User: The target is a CBS domain-containing protein from Pseudoteredinibacter.

Target sequence: MELAVKSLTIADFMDHDPHAIPHTANIREAVDSLLSAGVLGAPVVDEQQQVVGFVSEHDCMKDMLNGSFYQEAPLRVTSVMFSNPVTVDPGTSIIELAEVMMSGKPKNYPVVKNGKLIGLISRKHVLKALLESH

Starting minibinder: SSAADLLLPAFQREQPISEAERQELIRMAKIAIKETKQKIRALKKAGPTKKNVEAVELLQRLLKIFQSLAKDYEAM

In silico complex, binder last:
């Protein structure tokens, strides 16, 4: 029996227009950006669209609460982000990623090609891909 | 908990989904579980050729994935 599901890759199911935060942003700008986009977190990118981090609203708000009495200007997003997040290639197997997600690993992965952010894939994308191809 | 838990606090969180979408995903996953189990039984009944063994192994991986996802969404 031939199962089409084993050839599924991330490229067909990823978000092709991922929200991203420039590495020059401060944490207030990052929170505003995340809230406006309706996402809990996003990749942080440099001017070449290379992924340098991943930041969530929680990361930004945790630091704002800890430092709010002593700072006149917000910290840069790069001081609170998770640096060098795990990323995936657009040719990565959907099944392999689904298995990784079951083991308590990240639920959201930046998709990178030629050093540049090209997409974002979440557990919902993976589940839909597998269910549609079952 | 593992060191990965310490590195992935809010990043590990499931993206928001509507109740309607959540219920549809649960429904689809339960159908997929039933159909995958049926395919595994049919292949095992057909005998342990190399092709059938490989197909069963892949279907068992899928079954585990569908069961895990249905459980997670039911618990939300």
């Amino acid at each position: 029996m031939e199962l089409a599901v084993k050839s599924l890759t991330i490229a067909d199911f990823m978000d092709h227009d991922p929200h991203a935060i420039p590495h020059t942003a401060n944490i207030r700008e990052a929170v505003d950006s995340l809230l406006s986009a309706g996402v809990l977190g996003a990749p942080v990118v440099d001017e070449q669209q290379q992924v340098v981090g991943f930041v969530s609203e929680h990361d930004c708000m945790k630091d704002m609460l800890n430092g709010s009495f002593y700072q006149e200007a917000p910290l840069r997003v790069t001081s609170v982000m998770f640096s060098n997040p795990v990323t995936v290639d657009p040719g990565t197997s959907i099944i392999e990623l689904a298995e990784v997600m079951m083991s308590g690993k990240p639920k959201n992965y930046p998709v990178v090609k030629n050093g540049k952010l090209i997409g974002l894939i979440s557990r919902k994308h993976v589940l839909k891909a597998l269910l549609e191809s079952h | 908990s593992s060191a990965a838990d310490l590195l992935l606090p809010a990043f590990q969180r499931e993206q928001p989904i509507s109740e309607a979408e959540r219920q549809e995903l649960i429904r689809m996953a339960k159908i997929a579980i039933k159909e995958t189990k049926q395919k595994i039984r049919a292949l095992k009944k057909a005998g342990p050729t190399k092709k059938n063994v490989e197909a069963v192994e892949l279907l068992q991986r899928l079954l585990k994935i569908f069961q895990s996802l249905a459980k997670d969404y039911e618990a939300m």

Model: Every structure and outcome here reflects a computed view of the interface, not a laboratory measurement.

User: Does the E21R+L69K mutant outperform the starting design at binding?

Model: No, it is predicted to underperform by far, so the start remains the baseline. Binder Glu21 forms salt bridges with target Lys124 and Lys128, while Leu69 rests against target Arg123 and Leu127. The mutant cannot be placed reliably on the target. Adding positive charges beside this basic patch probably causes repulsion, though neither mutation is tested alone.

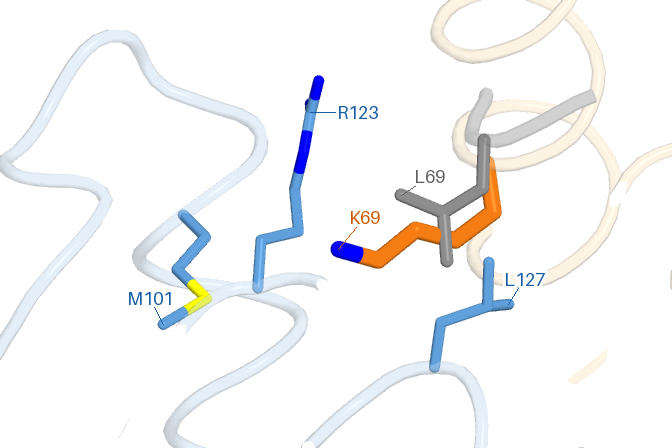
L69K overlaid on the earlier pose, with the old side chain gray, the new one orange, and target Met101, Arg123 and Leu127 blue. Here and below, any dashes link polar atoms that lie close in one sampled model; the text follows the consensus of the predictions, so the two can differ.

User: Does A55Q enhance binding?

Model: No, predicted binding is essentially unaltered, and the baseline stays. Ala55, in binder helix 3, only grazes target Met1. Glutamine also reaches target Glu2 and Leu3, but just as lightly, so its extra length seems to add little.

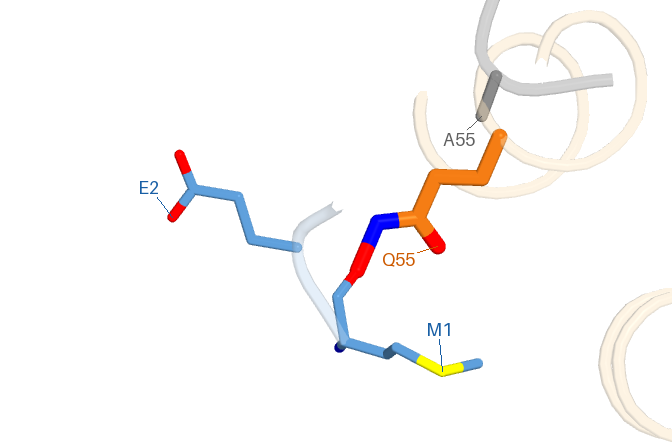
A55Q beside target Met1 and Glu2.

User: Tell me whether L62I+I65K leaves binding better or worse.

Model: Far worse, in the prediction. On binder helix 3, Leu62 contacts target Val5 and Ile95, and Ile65 nestles among target Ala98, Glu99, Met102 and Leu130. The mutant docks differently, with Ile62 on target Phe69 and Lys65 on target Leu35. Burying lysine's charge in a largely nonpolar site is a plausible cause, although the altered branching at 62 may contribute.

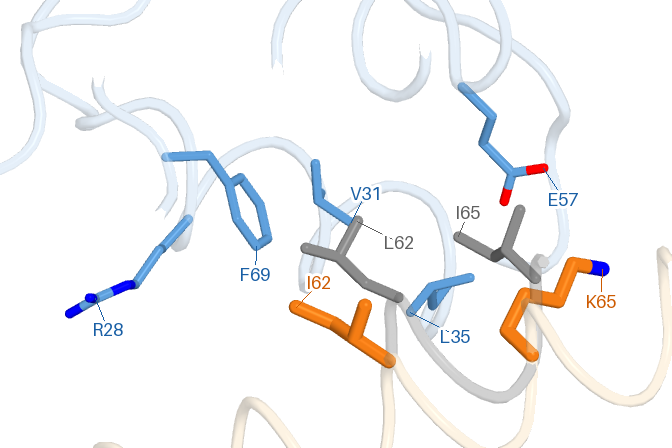
L62I+I65K near target Val31, Leu35 and Phe69, with the old binder overlaid on the new pose.

User: Does I65Y+F66Q give the target a stronger partner?

Model: No, a weaker one is predicted. Binder Tyr65 keeps much of isoleucine's packing, trading target Glu99 for Met101 and Val126. Binder Phe66, however, lies against target Leu130, Leu131 and His134, whereas glutamine merely brushes Leu130. Losing that aromatic cover may be the larger cost, but the two effects are not separated.

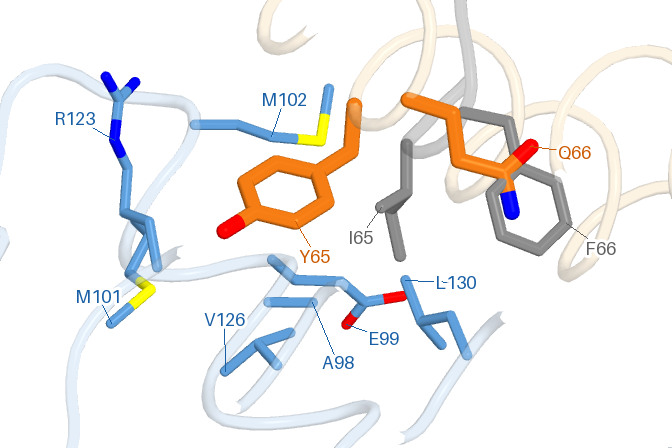
I65Y+F66Q with target Ala98, Met101, Met102, Val126 and Leu130.

User: Hypothetically, would L7N make binding worse or better?

Model: Better, as modelled, and L7N joins the baseline. Neither leucine nor asparagine at this helix 1 position holds a steady contact with the target, so direct contacts do not explain the gain. Elsewhere, binder Glu14 gains a hydrogen bond to the backbone of target Lys124, Gln15 meets target Val39, and Phe66 reaches target Leu127. The mutation may influence how the neighbouring binder loop settles.

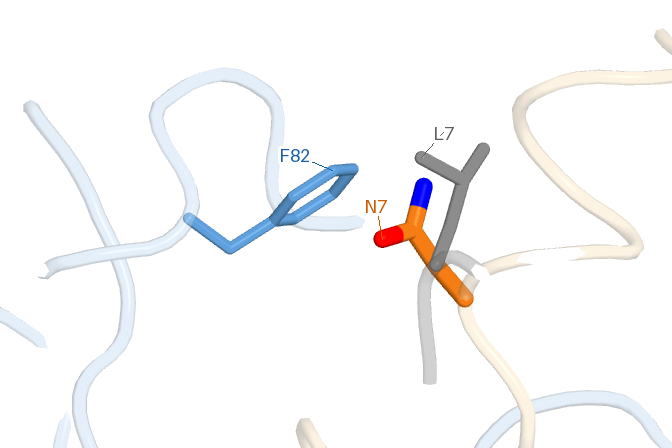
L7N shown with target Phe82.

User: Assuming the F66R mutant were built, would it beat this baseline?

Model: Probably not; it is expected to fall far short. Binder Phe66 now touches target Leu127, Leu130, Leu131 and His134. Arginine replaces all that packing with a hydrogen bond to the backbone of Leu130. This single mutation suggests that the leucine-rich patch needs a hydrophobic face, which a flexible, charged side chain supplies poorly.

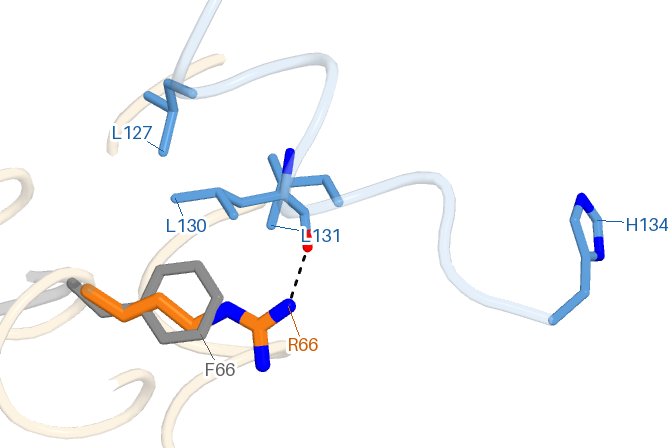
F66R with target Leu127, Leu130, Leu131 and His134.

User: Does A10P+L69M outperform the baseline?

Model: Yes, it is predicted to outperform it, and both mutations are carried forward with L7N. In the binder loop, Ala10 has no lasting contact, while proline sits against target His58 and may stiffen the backbone. On binder helix 3, Met69 retains leucine's contacts with target Arg123 and Leu127 and extends to Ala98 and Met101, plausibly because its unbranched chain reaches farther. Binder Asp5 also gains a salt bridge to target Arg123, and Leu8 meets target Lys107. Either mutation, or both, could be responsible.

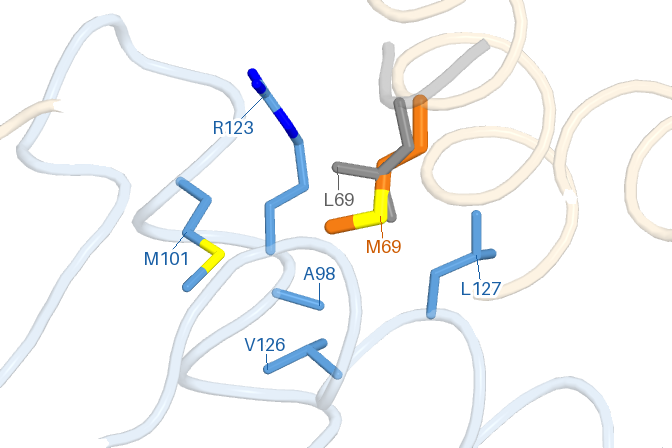
L69M among target Ala98, Met101, Arg123, Val126 and Leu127.

User: Does Q12K+E21F enhance binding?

Model: No, it sharply reduces predicted binding. Binder Gln12 leans on target Pro106 and pairs its backbone with those of Lys107 and Asn108, while Glu21 on binder helix 2 bridges to target Lys124 and Lys128. Neither replacement keeps a steady contact, and the pose shifts. Both adding a positive charge and removing a negative one probably suit these lysine-rich surfaces badly.

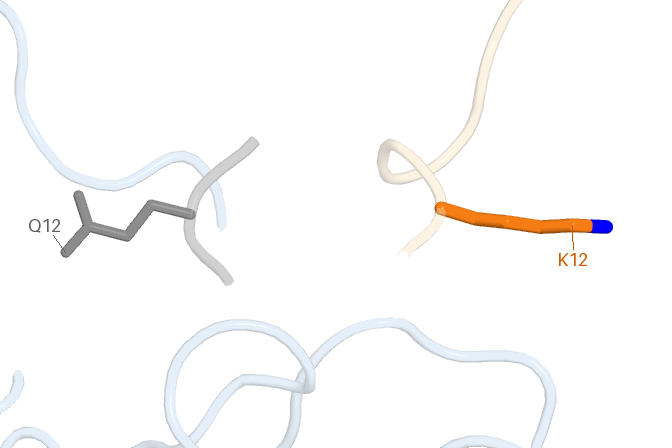
Q12K with the old binder overlaid on the new pose and no target residue near enough to draw.

User: Tell me whether F66Y leaves binding better or worse.

Model: Neither; computed binding looks about equal, so the binder keeps Phe66. Tyrosine preserves the ring's contacts with target Leu127, Leu130, Leu131 and His134, and adds hydrogen bonds to His134 and the Leu130 backbone. The ring appears to do the work, perhaps because the new bonds only replace bonds to water.

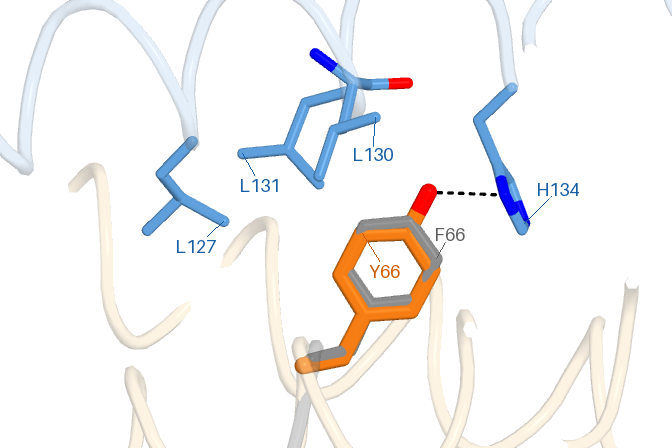
F66Y against target Leu127, Leu130, Leu131 and His134.

User: Does E14M give the target a stronger partner?

Model: No, a weaker one, by prediction. Glu14 in the binder loop forms a salt bridge with target Arg123 and hydrogen bonds with Ser122 and the backbone of Arg123 and Lys124. Methionine instead lies against target Gly41, Phe54 and Leu120, making a backbone hydrogen bond with Leu40. That packing apparently cannot repay the loss of the carboxylate's polar network.

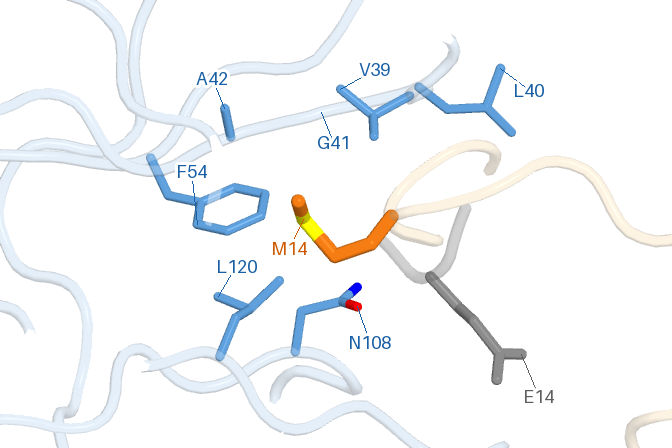
E14M near target Leu40, Gly41, Phe54 and Leu120, with the old binder overlaid on the new pose.

User: Would F11M+L59Y make binding worse or better?

Model: Neither better nor worse in the prediction, so the baseline stands. Binder Phe11 contacts target Phe54 and Phe82, whereas methionine only skims target Pro106. Neighbouring binder Gln12 picks up target Phe54, Pro85 and the Val86 backbone, which may compensate. On binder helix 3, neither Leu59 nor Tyr59 steadily engages the target.

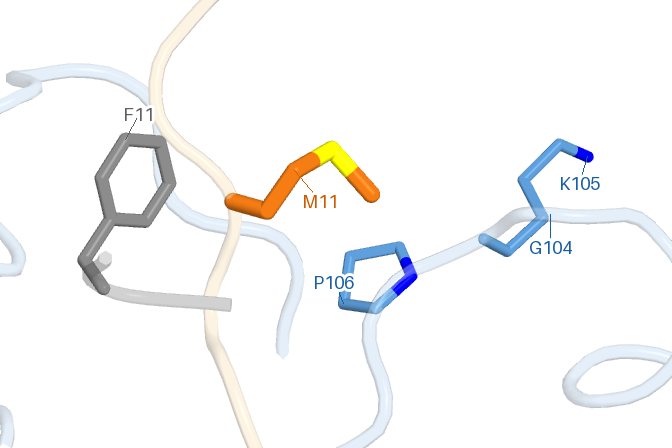
F11M near target Gly104, Lys105 and Pro106, with the old binder overlaid on the new pose.

User: If T36S+Y73F were built, would it beat the baseline?

Model: Probably not; it is predicted to fall short. On binder helix 2, serine keeps threonine's hydrogen bond to target His134. On helix 3, Phe73 still lies against target Arg123 and Leu127 but lacks tyrosine's hydrogen bonds to Arg123 and the Lys124 backbone. Binder Asp5, Leu8 and Pro10 also lose contacts. The missing hydroxyl is a plausible cause, though T36S cannot be excluded.

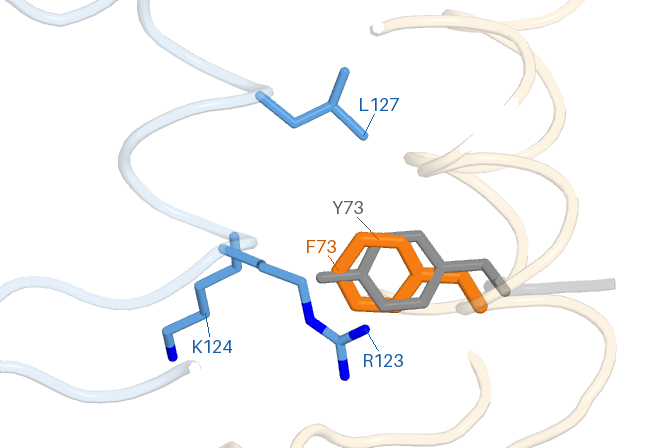
Y73F beside target Arg123, Lys124 and Leu127.

User: Does E14T outperform the baseline?

Model: No, it underperforms in modelled binding. Binder Thr14 touches target Asn108 and gives up glutamate's network with target Ser122, Arg123 and Lys124. Threonine is polar but short and neutral. Together with E14M, this suggests that the site favors a negative charge with enough reach.

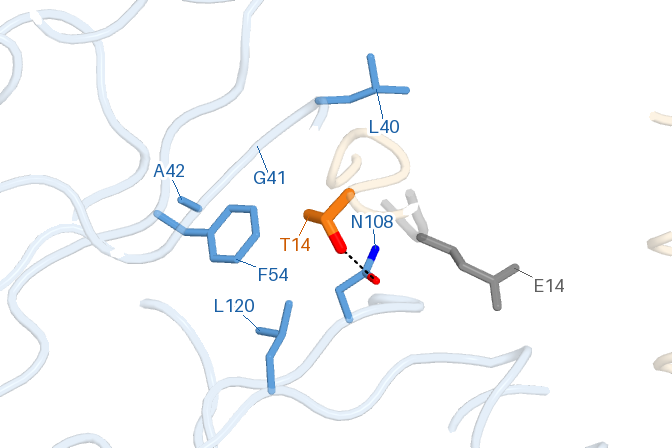
E14T near target Leu40, Phe54 and Asn108, with the old binder overlaid on the new pose.

User: Does Q12D+I17F enhance binding?

Model: No, it is expected to reduce binding. Binder Asp12 only brushes target Lys105, Pro106 and Lys107, losing glutamine's backbone pairing. Farther along the loop, Phe17 settles against target Lys124, which isoleucine hardly reaches, but binder Asp5, Leu8 and Pro10 lose contacts. An acid beside lysines might look attractive, yet loop geometry may matter more here. The individual effects remain unresolved.

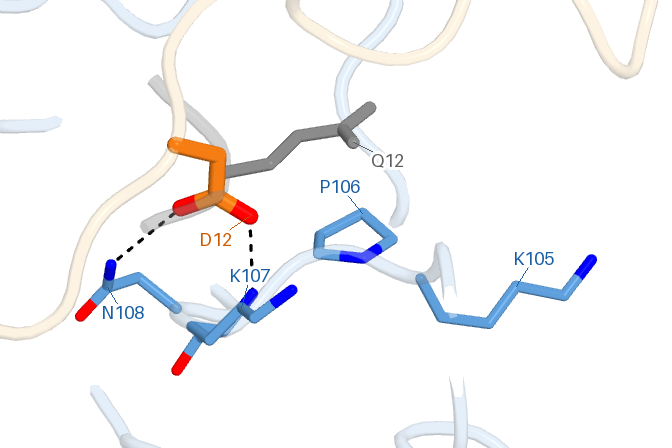
Q12D with target Lys105, Pro106, Lys107 and Asn108.

User: Tell me whether M69F leaves binding better or worse.

Model: Neither; predicted binding is about level, and the binder keeps Met69. Phenylalanine holds the same contacts with target Ala98, Met101, Arg123 and Leu127 and adds Val126. The pocket seems to accept a ring, but methionine may already fill it adequately.

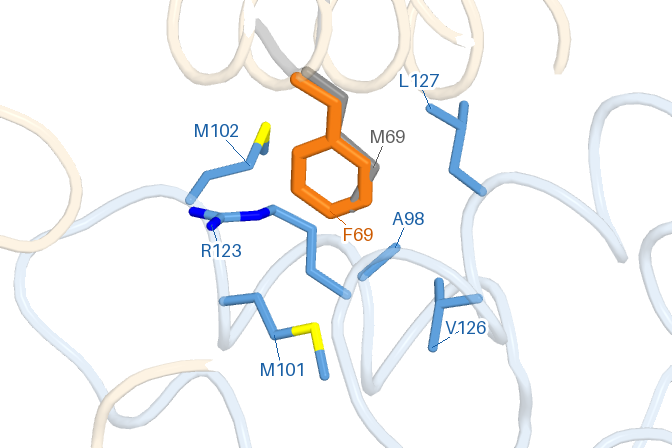
M69F among target Ala98, Met101, Arg123, Val126 and Leu127.

User: Does A55M+M69F give the target a stronger partner?

Model: No, an equivalent one is predicted, so neither mutation is kept. Binder Phe69 again adds target Val126. Met55 reaches target Glu2, where alanine has no stable contact. As with A55Q, touching the start of the target chain appears to be worth little.

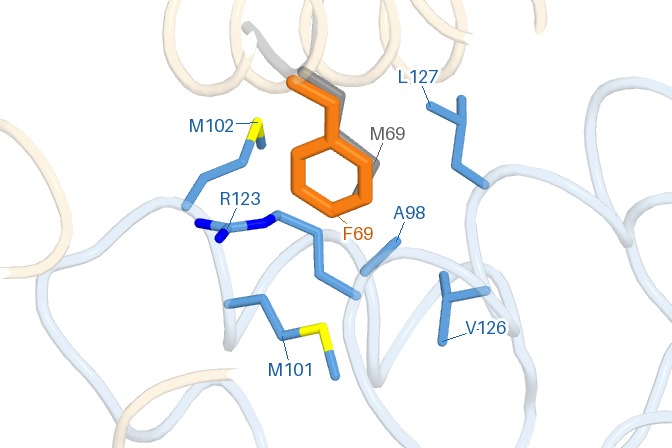
M69F in the double mutant, with target Ala98, Met101, Arg123, Val126 and Leu127.

User: Hypothetically, would F11L+Y73F make binding worse or better?

Model: Worse, according to the prediction. Binder Leu11 keeps target Phe82 but lets go of Phe54, and Phe73 again lacks the hydrogen bonds to target Arg123 and Lys124. Binder Asp5, Leu8 and Pro10 lose contacts too. Both mutants containing Y73F fall behind, which points toward the hydroxyl without isolating it.

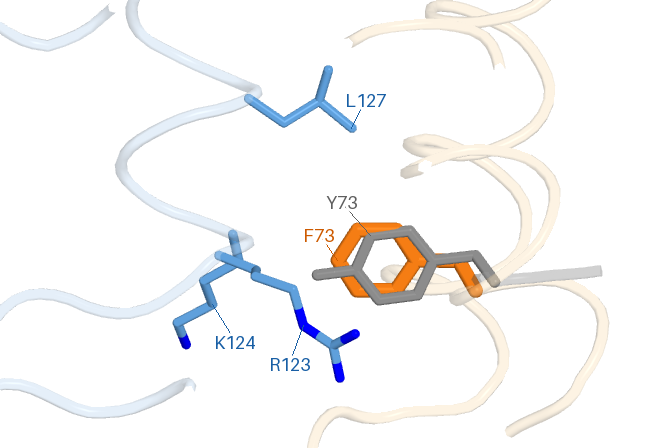
Y73F in the F11L+Y73F mutant, with target Arg123, Lys124 and Leu127.

User: Which design is best overall?

Model: L7N+A10P+L69M, which has a confidently modelled interface and is predicted to bind far better than the start.

Final sequence: SSAADLNLPPFQREQPISEAERQELIRMAKIAIKETKQKIRALKKAGPTKKNVEAVELLQRLLKIFQSMAKDYEAM

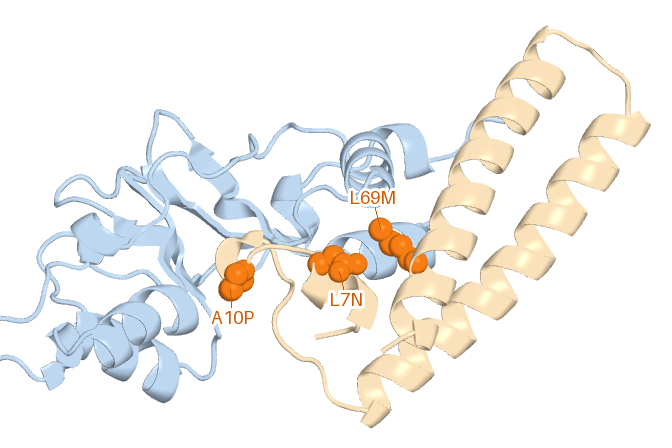
The final complex, with the target pale blue, the binder pale orange, and the L7N, A10P and L69M side chains as orange spheres.

User: What does this target want from a binder?

Model: The predictions favor a hydrophobic face on binder helix 3, with Leu62, Ile65, an aromatic ring at 66, and methionine or phenylalanine at 69. These cover the target's nonpolar surface around Ile95, Ala98, Met101, Leu127 and Leu130.

Beside that face, they favor acidic and hydrogen-bonding partners for target Arg123, Lys124 and Lys128. Binder Glu14 has the clearest support, while the evidence for Glu21 and Tyr73 comes from paired mutations. In and near the binder loop, the favored design has Asn7, Pro10 and a Gln12 whose backbone pairs with the target.

The predictions argue against charged or small polar side chains in the hydrophobic face, positive charges near the basic patch, and trading the Glu14 network for nonpolar packing. Extra bulk at binder position 55 brings no predicted benefit.